Interviewer: What surface does the nanobody cover on its target, the DNA-binding protein G5P from Pseudomonas phage Pf3?

Designer: Several strands and adjoining loops, with a hydrophobic patch beside polar and acidic residues. All structures and binding effects here come from computation, not measurement.

Interviewer: The target sequence is MNIQITFTDSVRQGTSAKGNPYTFQEGFLHLEDKPFPLQCQFFVESVIPAGSYQVPYRINVNNGRPELAFDFKAMKRA

The starting nanobody is QVQLQESGGGLVQAGGSLRLSCAASGSISSNAMMGWYRQAPGKQREFVAISVLGASYYAGSVKGRFTISRDNAKNTVYLQMNSLEPEDTAVYYCNVRGIFSDYWGQGTQVTVSA

Predicted structure:
């Protein structure tokens, strides 16, 4: 399954309480049943160049809760 | 801290036009969502128009009649409201939203008489 995400150059980086680096990047999630793109933050391994992408995703179940898992390494420019 | 001031509301006859303005005091990211919501008596606040990522989005009930525009140099968003109907009667709120911030105006009353 693929979804369109438009990443911006707005990024927050830091270090977790355990000392691990993290990057959150602003992106807009485009859903066909929504009237406008949804402003989100995404956990990314490295800053993604601003632009629109088709992003593969899966629905995983963790501890009985459904979660989205995005594959940013397999994404393609839209 | 951003403060939003709406203007341009008022009383207008059906078929008429109004132009709403919302000026922001402070710095607004070009990536911010800027837009208009409205709330009629006894109803929930609803989306009207949004400007984001260089594109404009409209609620189905206003598409073709309302036009949002944005002047990033003036930190101002506009709503041109044409072919007004009594069902458009509401308090119109300006909203500016970034990923870590959410600012609302105090609202401006729009009343459309039959």
């Amino acid at each position: 399954m693929n979804i369109q995400i438009t990443f911006t150059d707005s990024v927050r980086q830091g270090t977790s309480a355990k000392g691990n680096p993290y990057t959150f990047q602003e992106g807009f999630l485009h859903l066909e049943d929504k009237p406008f793109p949804l402003q989100c933050q995404f956990f990314v391994e490295s800053v993604i160049p601003a632009g629109s992408y088709q992003v593969p995703y899966r629905i995983n179940v963790n501890n009985g809760r459904p979660e989205l898992a995005f594959d940013f390494k397999a994404m393609k420019r839209a | 801290q951003v403060q939003l001031q709406e203007s341009g509301g008022g009383l207008v006859q059906a078929g008429g036009s109004l132009r709403l303005s919302c000026a922001a005091s402070g710095s607004i990211s070009s990536n911010a969502m800027m837009g208009w919501y409205r709330q009629a008596p006894g109803k929930q606040r609803e989306f009207v128009a949004i400007s984001v990522l260089g594109a404009s989005y409209y609620a189905g009930s206003v598409k073709g009649r309302f036009t949002i525009s944005r002047d990033n140099a003036k930190n101002t968003v506009y709503l041109q409201m044409n072919s007004l109907e009594p069902e458009d009667t509401a308090v119109y709120y300006c909203n500016v939203r970034g990923i870590f911030s959410d600012y609302w105006g105090q609202g401006t009353q729009v009343t459309v008489s039959a």

Numbering is sequential along each chain, not an antibody scheme. Each trial is compared with the best design so far, the reference. What about phenylalanine in place of the binder's Met33, with threonine in place of Gly98?

Designer: Met33, in CDR1, rests on the target's Phe28 and Phe36; Gly98, in CDR3, grazes its Gln39. The pair is predicted to weaken binding. No reliable pose emerges, and either replacement could be responsible.

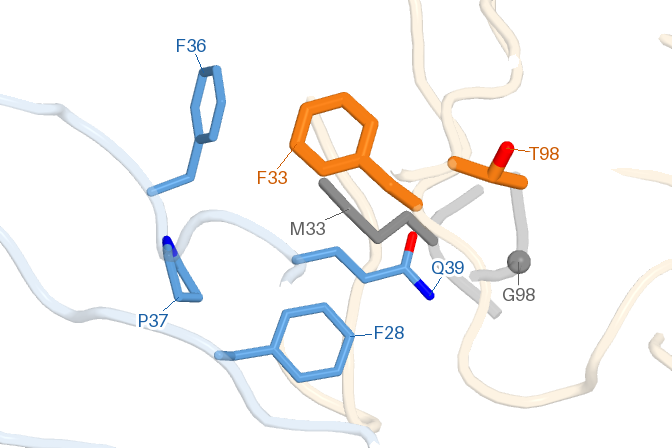
Phe33 and Thr98 near the target's Phe28, Phe36, Pro37 and Gln39, with old side chains gray, new ones orange and target residues blue. Dashes in these pictures mark polar contacts in a single prediction; some don't hold up in repeat predictions, and the text doesn't count them.

Interviewer: And serine in place of Leu53, in CDR2?

Designer: Leu53 lies against the target's Thr6 and Phe28. Serine ranks lower. Its pose is uncertain, but a small polar side chain would probably cover that ring poorly.

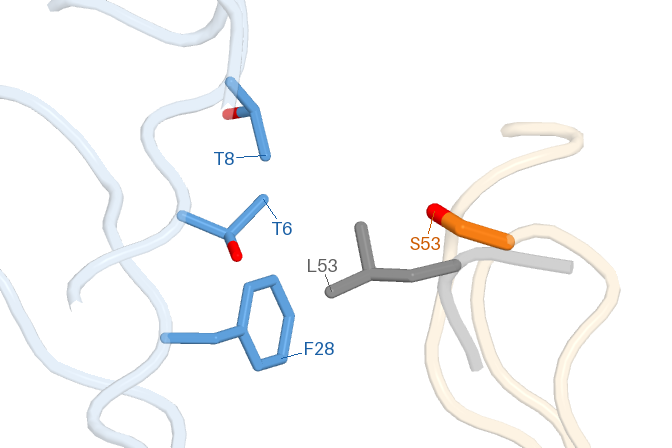
Serine replacing Leu53, laid onto the earlier pose, near the target's Thr6, Thr8 and Phe28.

Interviewer: Asparagine in place of Leu53?

Designer: Against the same two target residues, it is expected to reduce affinity. The pose is again unresolved. Asparagine is nearer leucine's size, so hydrophobic character seems to matter.

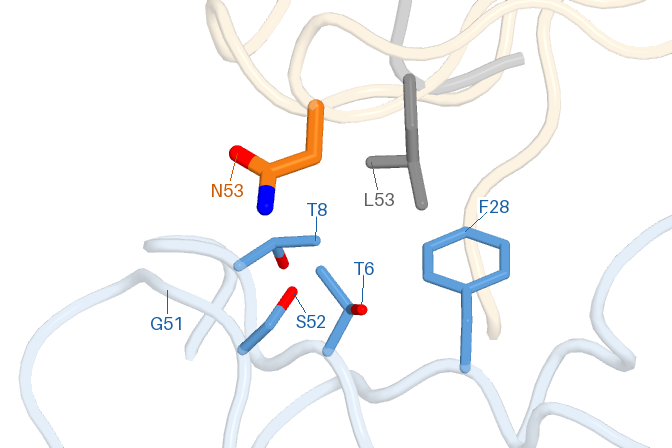
Asparagine replacing Leu53, near the target's Thr6, Thr8 and Phe28.

Interviewer: In CDR3, lysine in place of Arg97 and alanine in place of Ile99?

Designer: Arg97 brushes the target's Gln39, while Ile99 contacts its Glu26, Gln39, Cys40 and Gln41. This design ranks higher and becomes the reference. Lys97 leans on Gln39, and backbone hydrogen bonds form from binder residues 97 and 98 to Gln39 and from Ala99 to Glu26 and Gln41. The binder's Phe100 also reaches Gln41. Smaller side chains may let the loop approach the strands, though neither replacement can be credited alone.

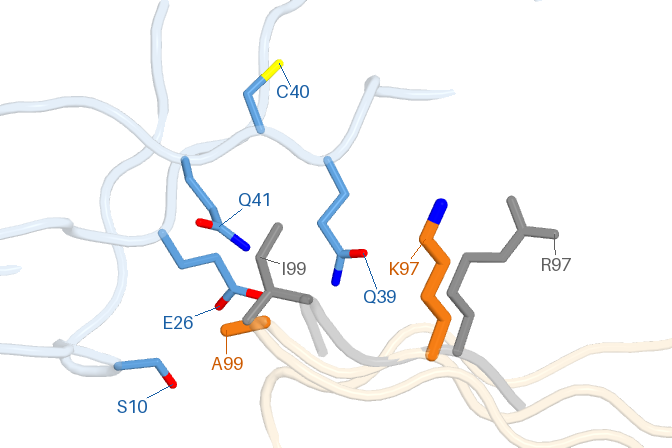
Lys97 and Ala99 near the target's Glu26, Gln39 and Gln41.

Interviewer: What does tyrosine in place of Gly98 do?

Designer: Gly98 now makes a backbone hydrogen bond to the target's Gln39. Tyrosine is predicted to strengthen binding and is carried forward. The pose shifts, and Tyr98 hydrogen-bonds to the target's Asp9, as does the binder's Ser29. The binder's Asn31 moves its bond to Asp9's backbone. This network apparently outweighs the contacts lost between binder Met33 and target Phe36, and between binder Leu53 and target Phe28.

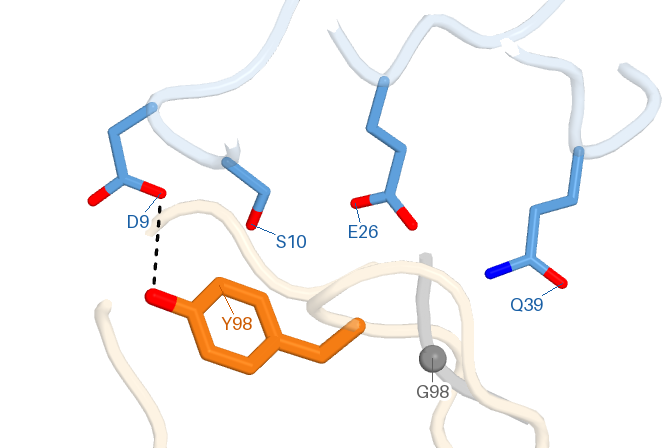
Tyrosine replacing Gly98, near the target's Asp9, Ser10, Glu26 and Gln39.

Interviewer: Lysine in place of Tyr98?

Designer: Tyr98 supplies that bond to the target's Asp9. Lysine ranks far lower. Despite its complementary charge, it only skims the target's Glu26 and Gln39, and the binder's Ser29 and Asn31 lose Asp9 too. Added contacts with the target's Phe36 and Pro37 evidently cannot compensate.

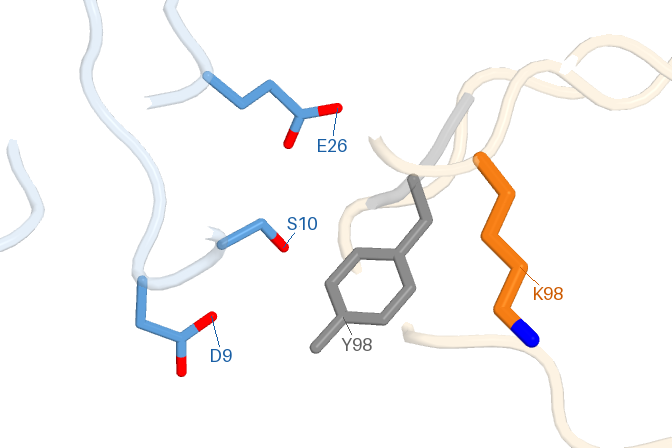
Lysine replacing Tyr98, near the target's Asp9, Ser10 and Glu26.

Interviewer: Glycine in place of Ser101, also in CDR3?

Designer: Ser101 bonds through its backbone to the target's Gln39. The replacement is expected to reduce affinity. That bond survives, so the contacts offer no explanation; perhaps glycine makes the loop too flexible.

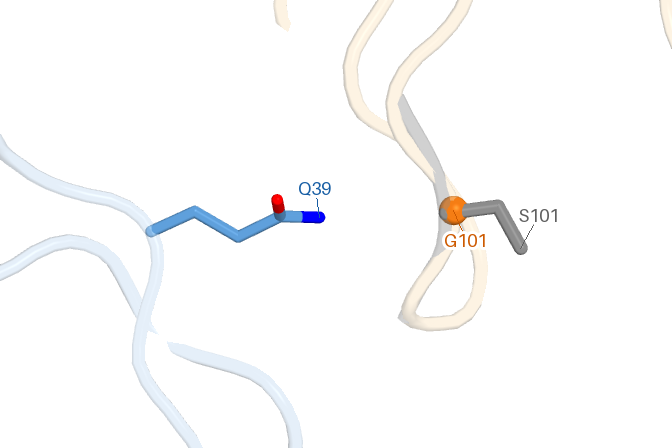
Glycine replacing Ser101, beside the target's Gln39.

Interviewer: How does asparagine fare in place of Tyr98?

Designer: It exchanges the ring that reaches the target's Asp9 for a short amide, and ranks lower. The pose shifts, Asn98 makes only glancing contact with the target's Glu26 and Gln39, and the Asp9 network disappears. Asparagine can hydrogen-bond but probably lacks the reach.

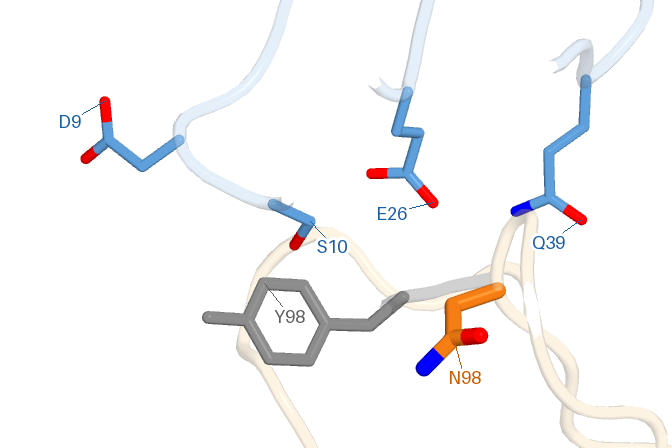
Asparagine replacing Tyr98, near the target's Asp9, Ser10, Glu26 and Gln39.

Interviewer: Phenylalanine in place of Tyr58, in CDR2?

Designer: Tyr58 sits at the fringe, just brushing the target's Pro35. Predicted binding is essentially unchanged, and the reference stays. Phenylalanine keeps that faint contact, suggesting the hydroxyl contributes little.

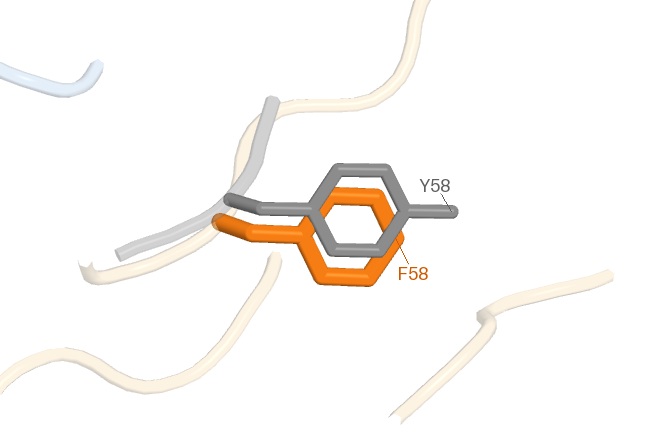
Phenylalanine replacing Tyr58, with no target residue close enough to draw.

Interviewer: Methionine in place of Ser29, in CDR1, with arginine in place of Tyr98?

Designer: Both old residues hydrogen-bond to the target's Asp9. Together the replacements are predicted to weaken binding greatly. Neither new side chain keeps the bond, and the binder's Asn31 loses the target's Thr8 and Asp9. Dismantling the network is the likely cost.

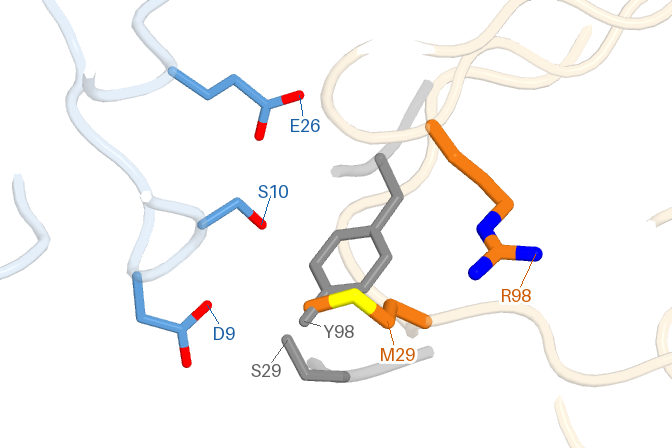
Met29 and Arg98 near the target's Asp9, Ser10 and Glu26.

Interviewer: And arginine in place of Tyr98 alone?

Designer: Ser29 stays, and only the other bond's donor to the target's Asp9 is replaced. This also ranks far lower, so the preceding loss needs no help from methionine. The pose shifts, Arg98 scarcely meets the target's Glu26 and Gln39, and the network goes. Tyrosine's rigid shape seems more useful than a flexible positive charge.

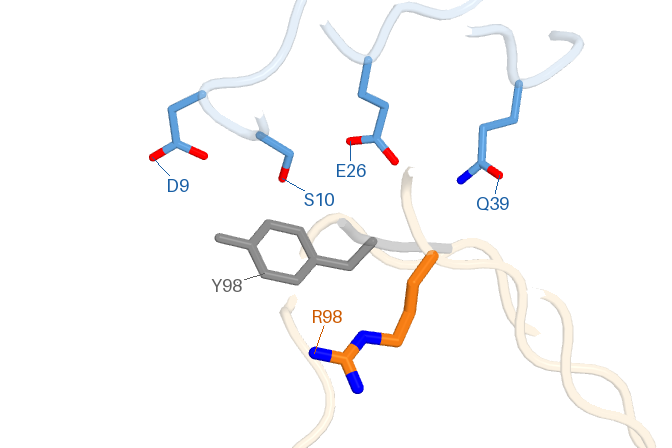
Arginine replacing Tyr98, near the target's Asp9, Ser10, Glu26 and Gln39.

Interviewer: Histidine in place of Tyr98, plus glutamine in place of Ala99?

Designer: Tyr98 holds the target's Asp9, and in the reference Ala99's backbone bonds to its Ser10 and Glu26. A large reduction in affinity is expected. No dependable pose results. Histidine may fall short or glutamine may crowd the strands; this pair cannot tell us which.

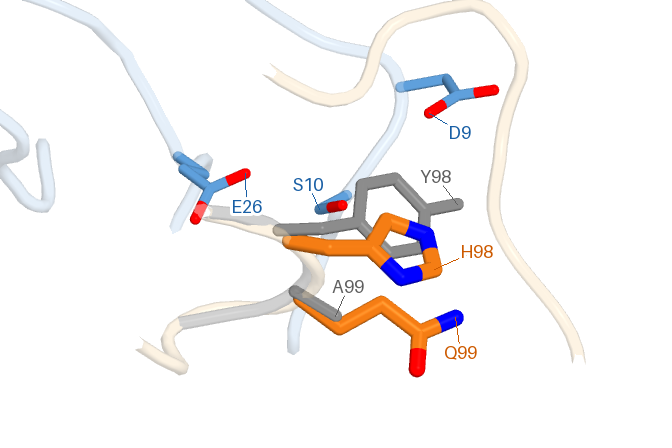
His98 and Gln99 near the target's Asp9, Ser10 and Glu26.

Interviewer: Glutamate in place of Tyr98 and asparagine in place of Phe100?

Designer: Beside Tyr98's bond to the target's Asp9, Phe100 nestles among its Ser10, Val11, Arg12, Gln25, Glu26 and Gln41, with a backbone bond to Glu26. The variant ranks much lower. In a shifted pose, Asn100 has no lasting contact and the Asp9 bonds vanish. Charge repulsion and the missing phenyl ring could both contribute.

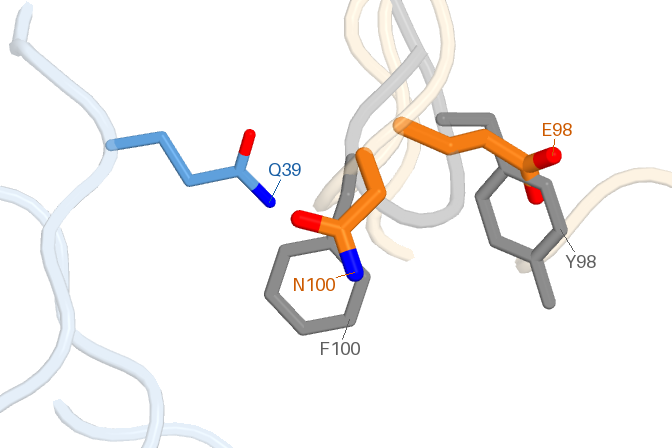
Glu98 and Asn100 near the target's Gln39, with the old binder laid onto the new pose.

Interviewer: Asparagine in place of Tyr98, with tyrosine in place of Phe100?

Designer: The same Asp9 bond and broad ring contact with the target are involved. Binding is predicted to weaken sharply. The pose moves, the network is lost, and Tyr100 only grazes the target's Arg12 and Gln41. Asn98 alone costs less, so the added hydroxyl probably fits poorly, at least alongside asparagine.

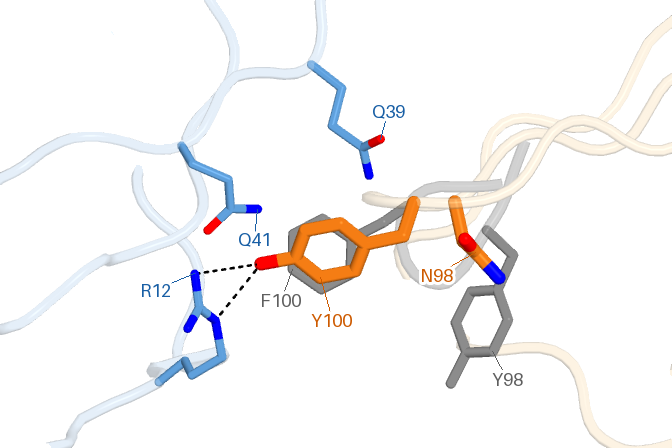
Asn98 and Tyr100 near the target's Arg12, Gln39 and Gln41, with the old binder laid onto the new pose.

Interviewer: What about asparagine in place of Tyr98, with aspartate in place of Phe100?

Designer: Again the old residues hold the target's Asp9 and the surface around its Arg12 and Glu26. This ranks far lower, and its placement is uncertain. The drop exceeds that of Asn98 alone, plausibly because aspartate covers little surface and could repel Glu26.

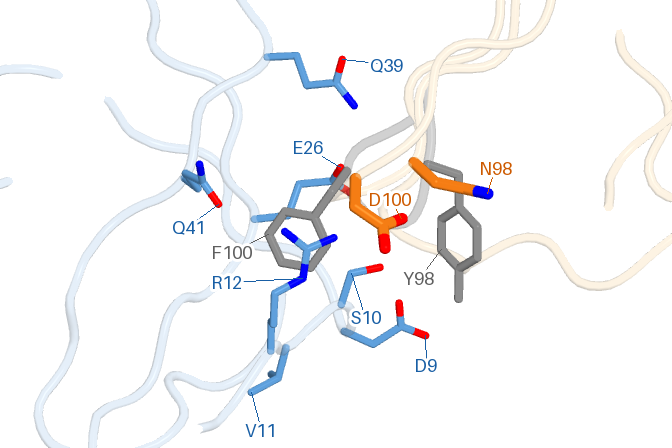
Asn98 and Asp100, laid onto the earlier pose, near the target's Asp9, Arg12 and Glu26.

Interviewer: Leucine in place of Val52, in CDR2?

Designer: Val52 touches the target's Phe28. Leucine is expected to enhance affinity, and this becomes the reference. It keeps Phe28 and adds the target's Thr6, while the binder's Tyr57 trades the target's His30 for Phe36. The longer hydrophobic side chain probably fills the space better.

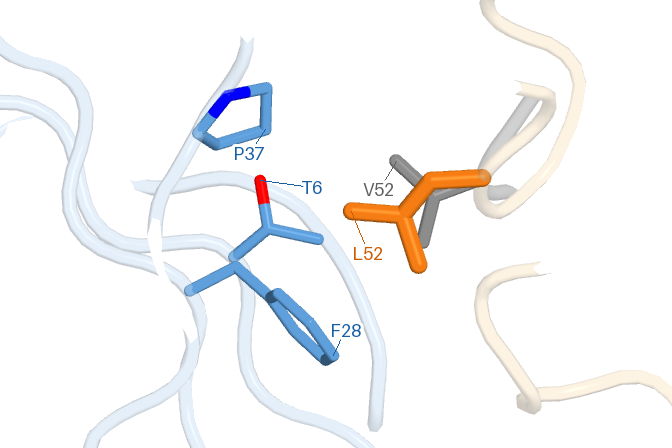
Leucine replacing Val52, near the target's Thr6, Phe28 and Pro37.

Interviewer: Aspartate in place of Tyr57, in the same loop?

Designer: Tyr57 lies over the target's Phe36 and Pro37. Aspartate ranks lower. It merely brushes the target's Pro35; the binder's Ile50 loses Phe36, and Tyr98 loses Asp9. A short charged group seems a poor cover for this nonpolar loop.

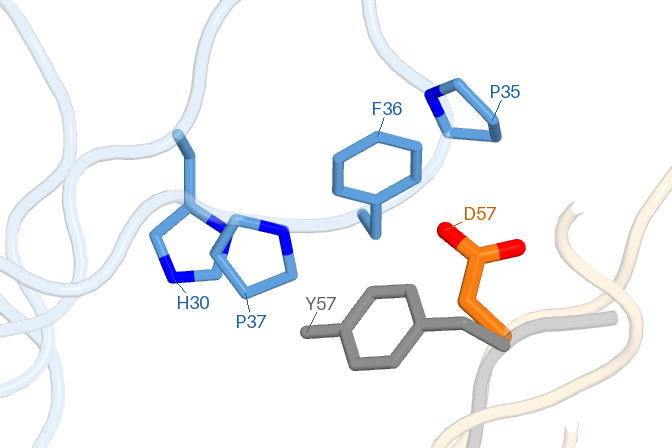
Aspartate replacing Tyr57, near the target's His30, Pro35, Phe36 and Pro37.

Interviewer: Aspartate in place of Leu52, together with threonine in place of Tyr57?

Designer: Leu52 covers the target's Thr6 and Phe28, and Tyr57 its Phe36 and Pro37. The prediction is much weaker binding, with no trustworthy pose. Both replacements remove hydrophobic surface, a likely cause, but their shares are unknown.

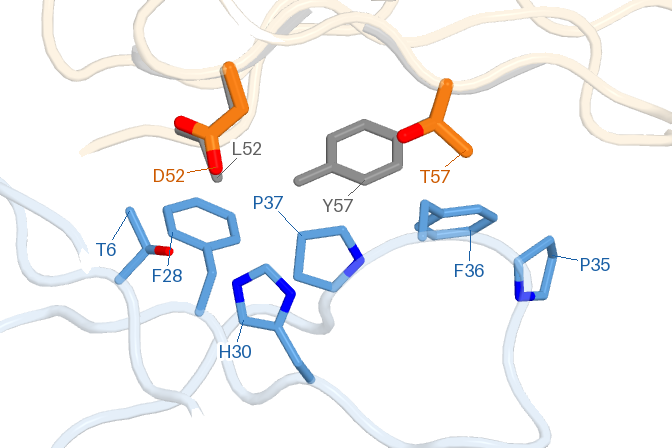
Asp52 and Thr57, laid onto the earlier pose, near the target's Thr6, Phe28, Phe36 and Pro37.

Interviewer: Leucine in place of Ala99?

Designer: Ala99's backbone bonds to the target's Ser10 and Glu26. Leucine is expected to reduce affinity greatly. It presses on Ser10 and keeps that bond, but loses the one to Glu26, and the binder's Tyr98 loses Asp9. Its bulk probably holds the loop out of position.

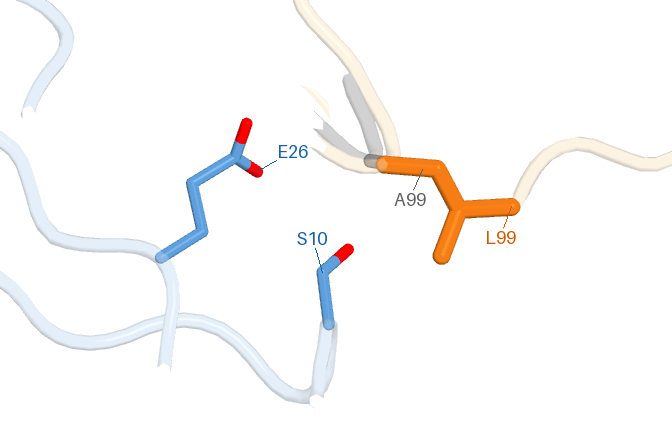
Leucine replacing Ala99, near the target's Ser10 and Glu26.

Interviewer: Which design is best overall?

Designer: The one carrying Leu52, Lys97, Tyr98 and Ala99. It ranks far higher than the start, and its interface is predicted with confidence.

Its sequence is QVQLQESGGGLVQAGGSLRLSCAASGSISSNAMMGWYRQAPGKQREFVAISLLGASYYAGSVKGRFTISRDNAKNTVYLQMNSLEPEDTAVYYCNVKYAFSDYWGQGTQVTVSA

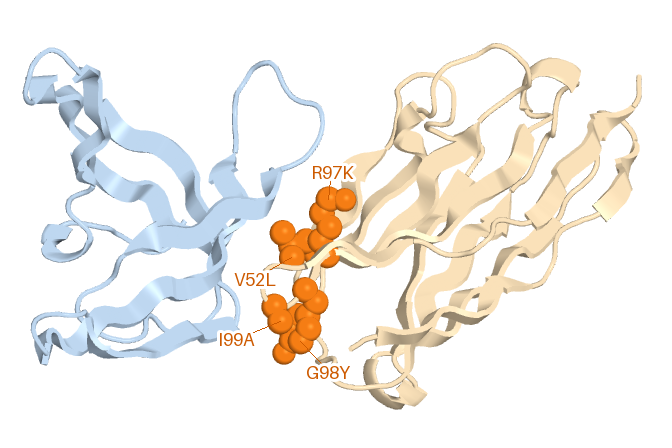
The final complex, with target pale blue, binder pale orange and side chains that differ from the start as orange spheres.

Interviewer: So what does this target want from a binder?

Designer: The predictions favor hydrogen bonds around the target's Asp9, supplied by the binder's Tyr98, Ser29 and Asn31. They favor a CDR3 backbone close to the target's Ser10, Glu26 and Gln39, with small alanine at 99, serine at 101 and phenylalanine at 100 spreading across the strands. Lys97 contacts the target's Phe28 and Gln39, though its own contribution is not isolated.

The target's Phe28, Phe36 and Pro37 call for hydrophobic cover, provided by the binder's Met33, Phe47, Ile50, Leu52 and Tyr57. The predictions argue against small polar residues at binder position 53, aspartate at 57, bulk at 99 and glycine at 101, and against giving up Tyr98, even for a positive charge that seems to suit Asp9.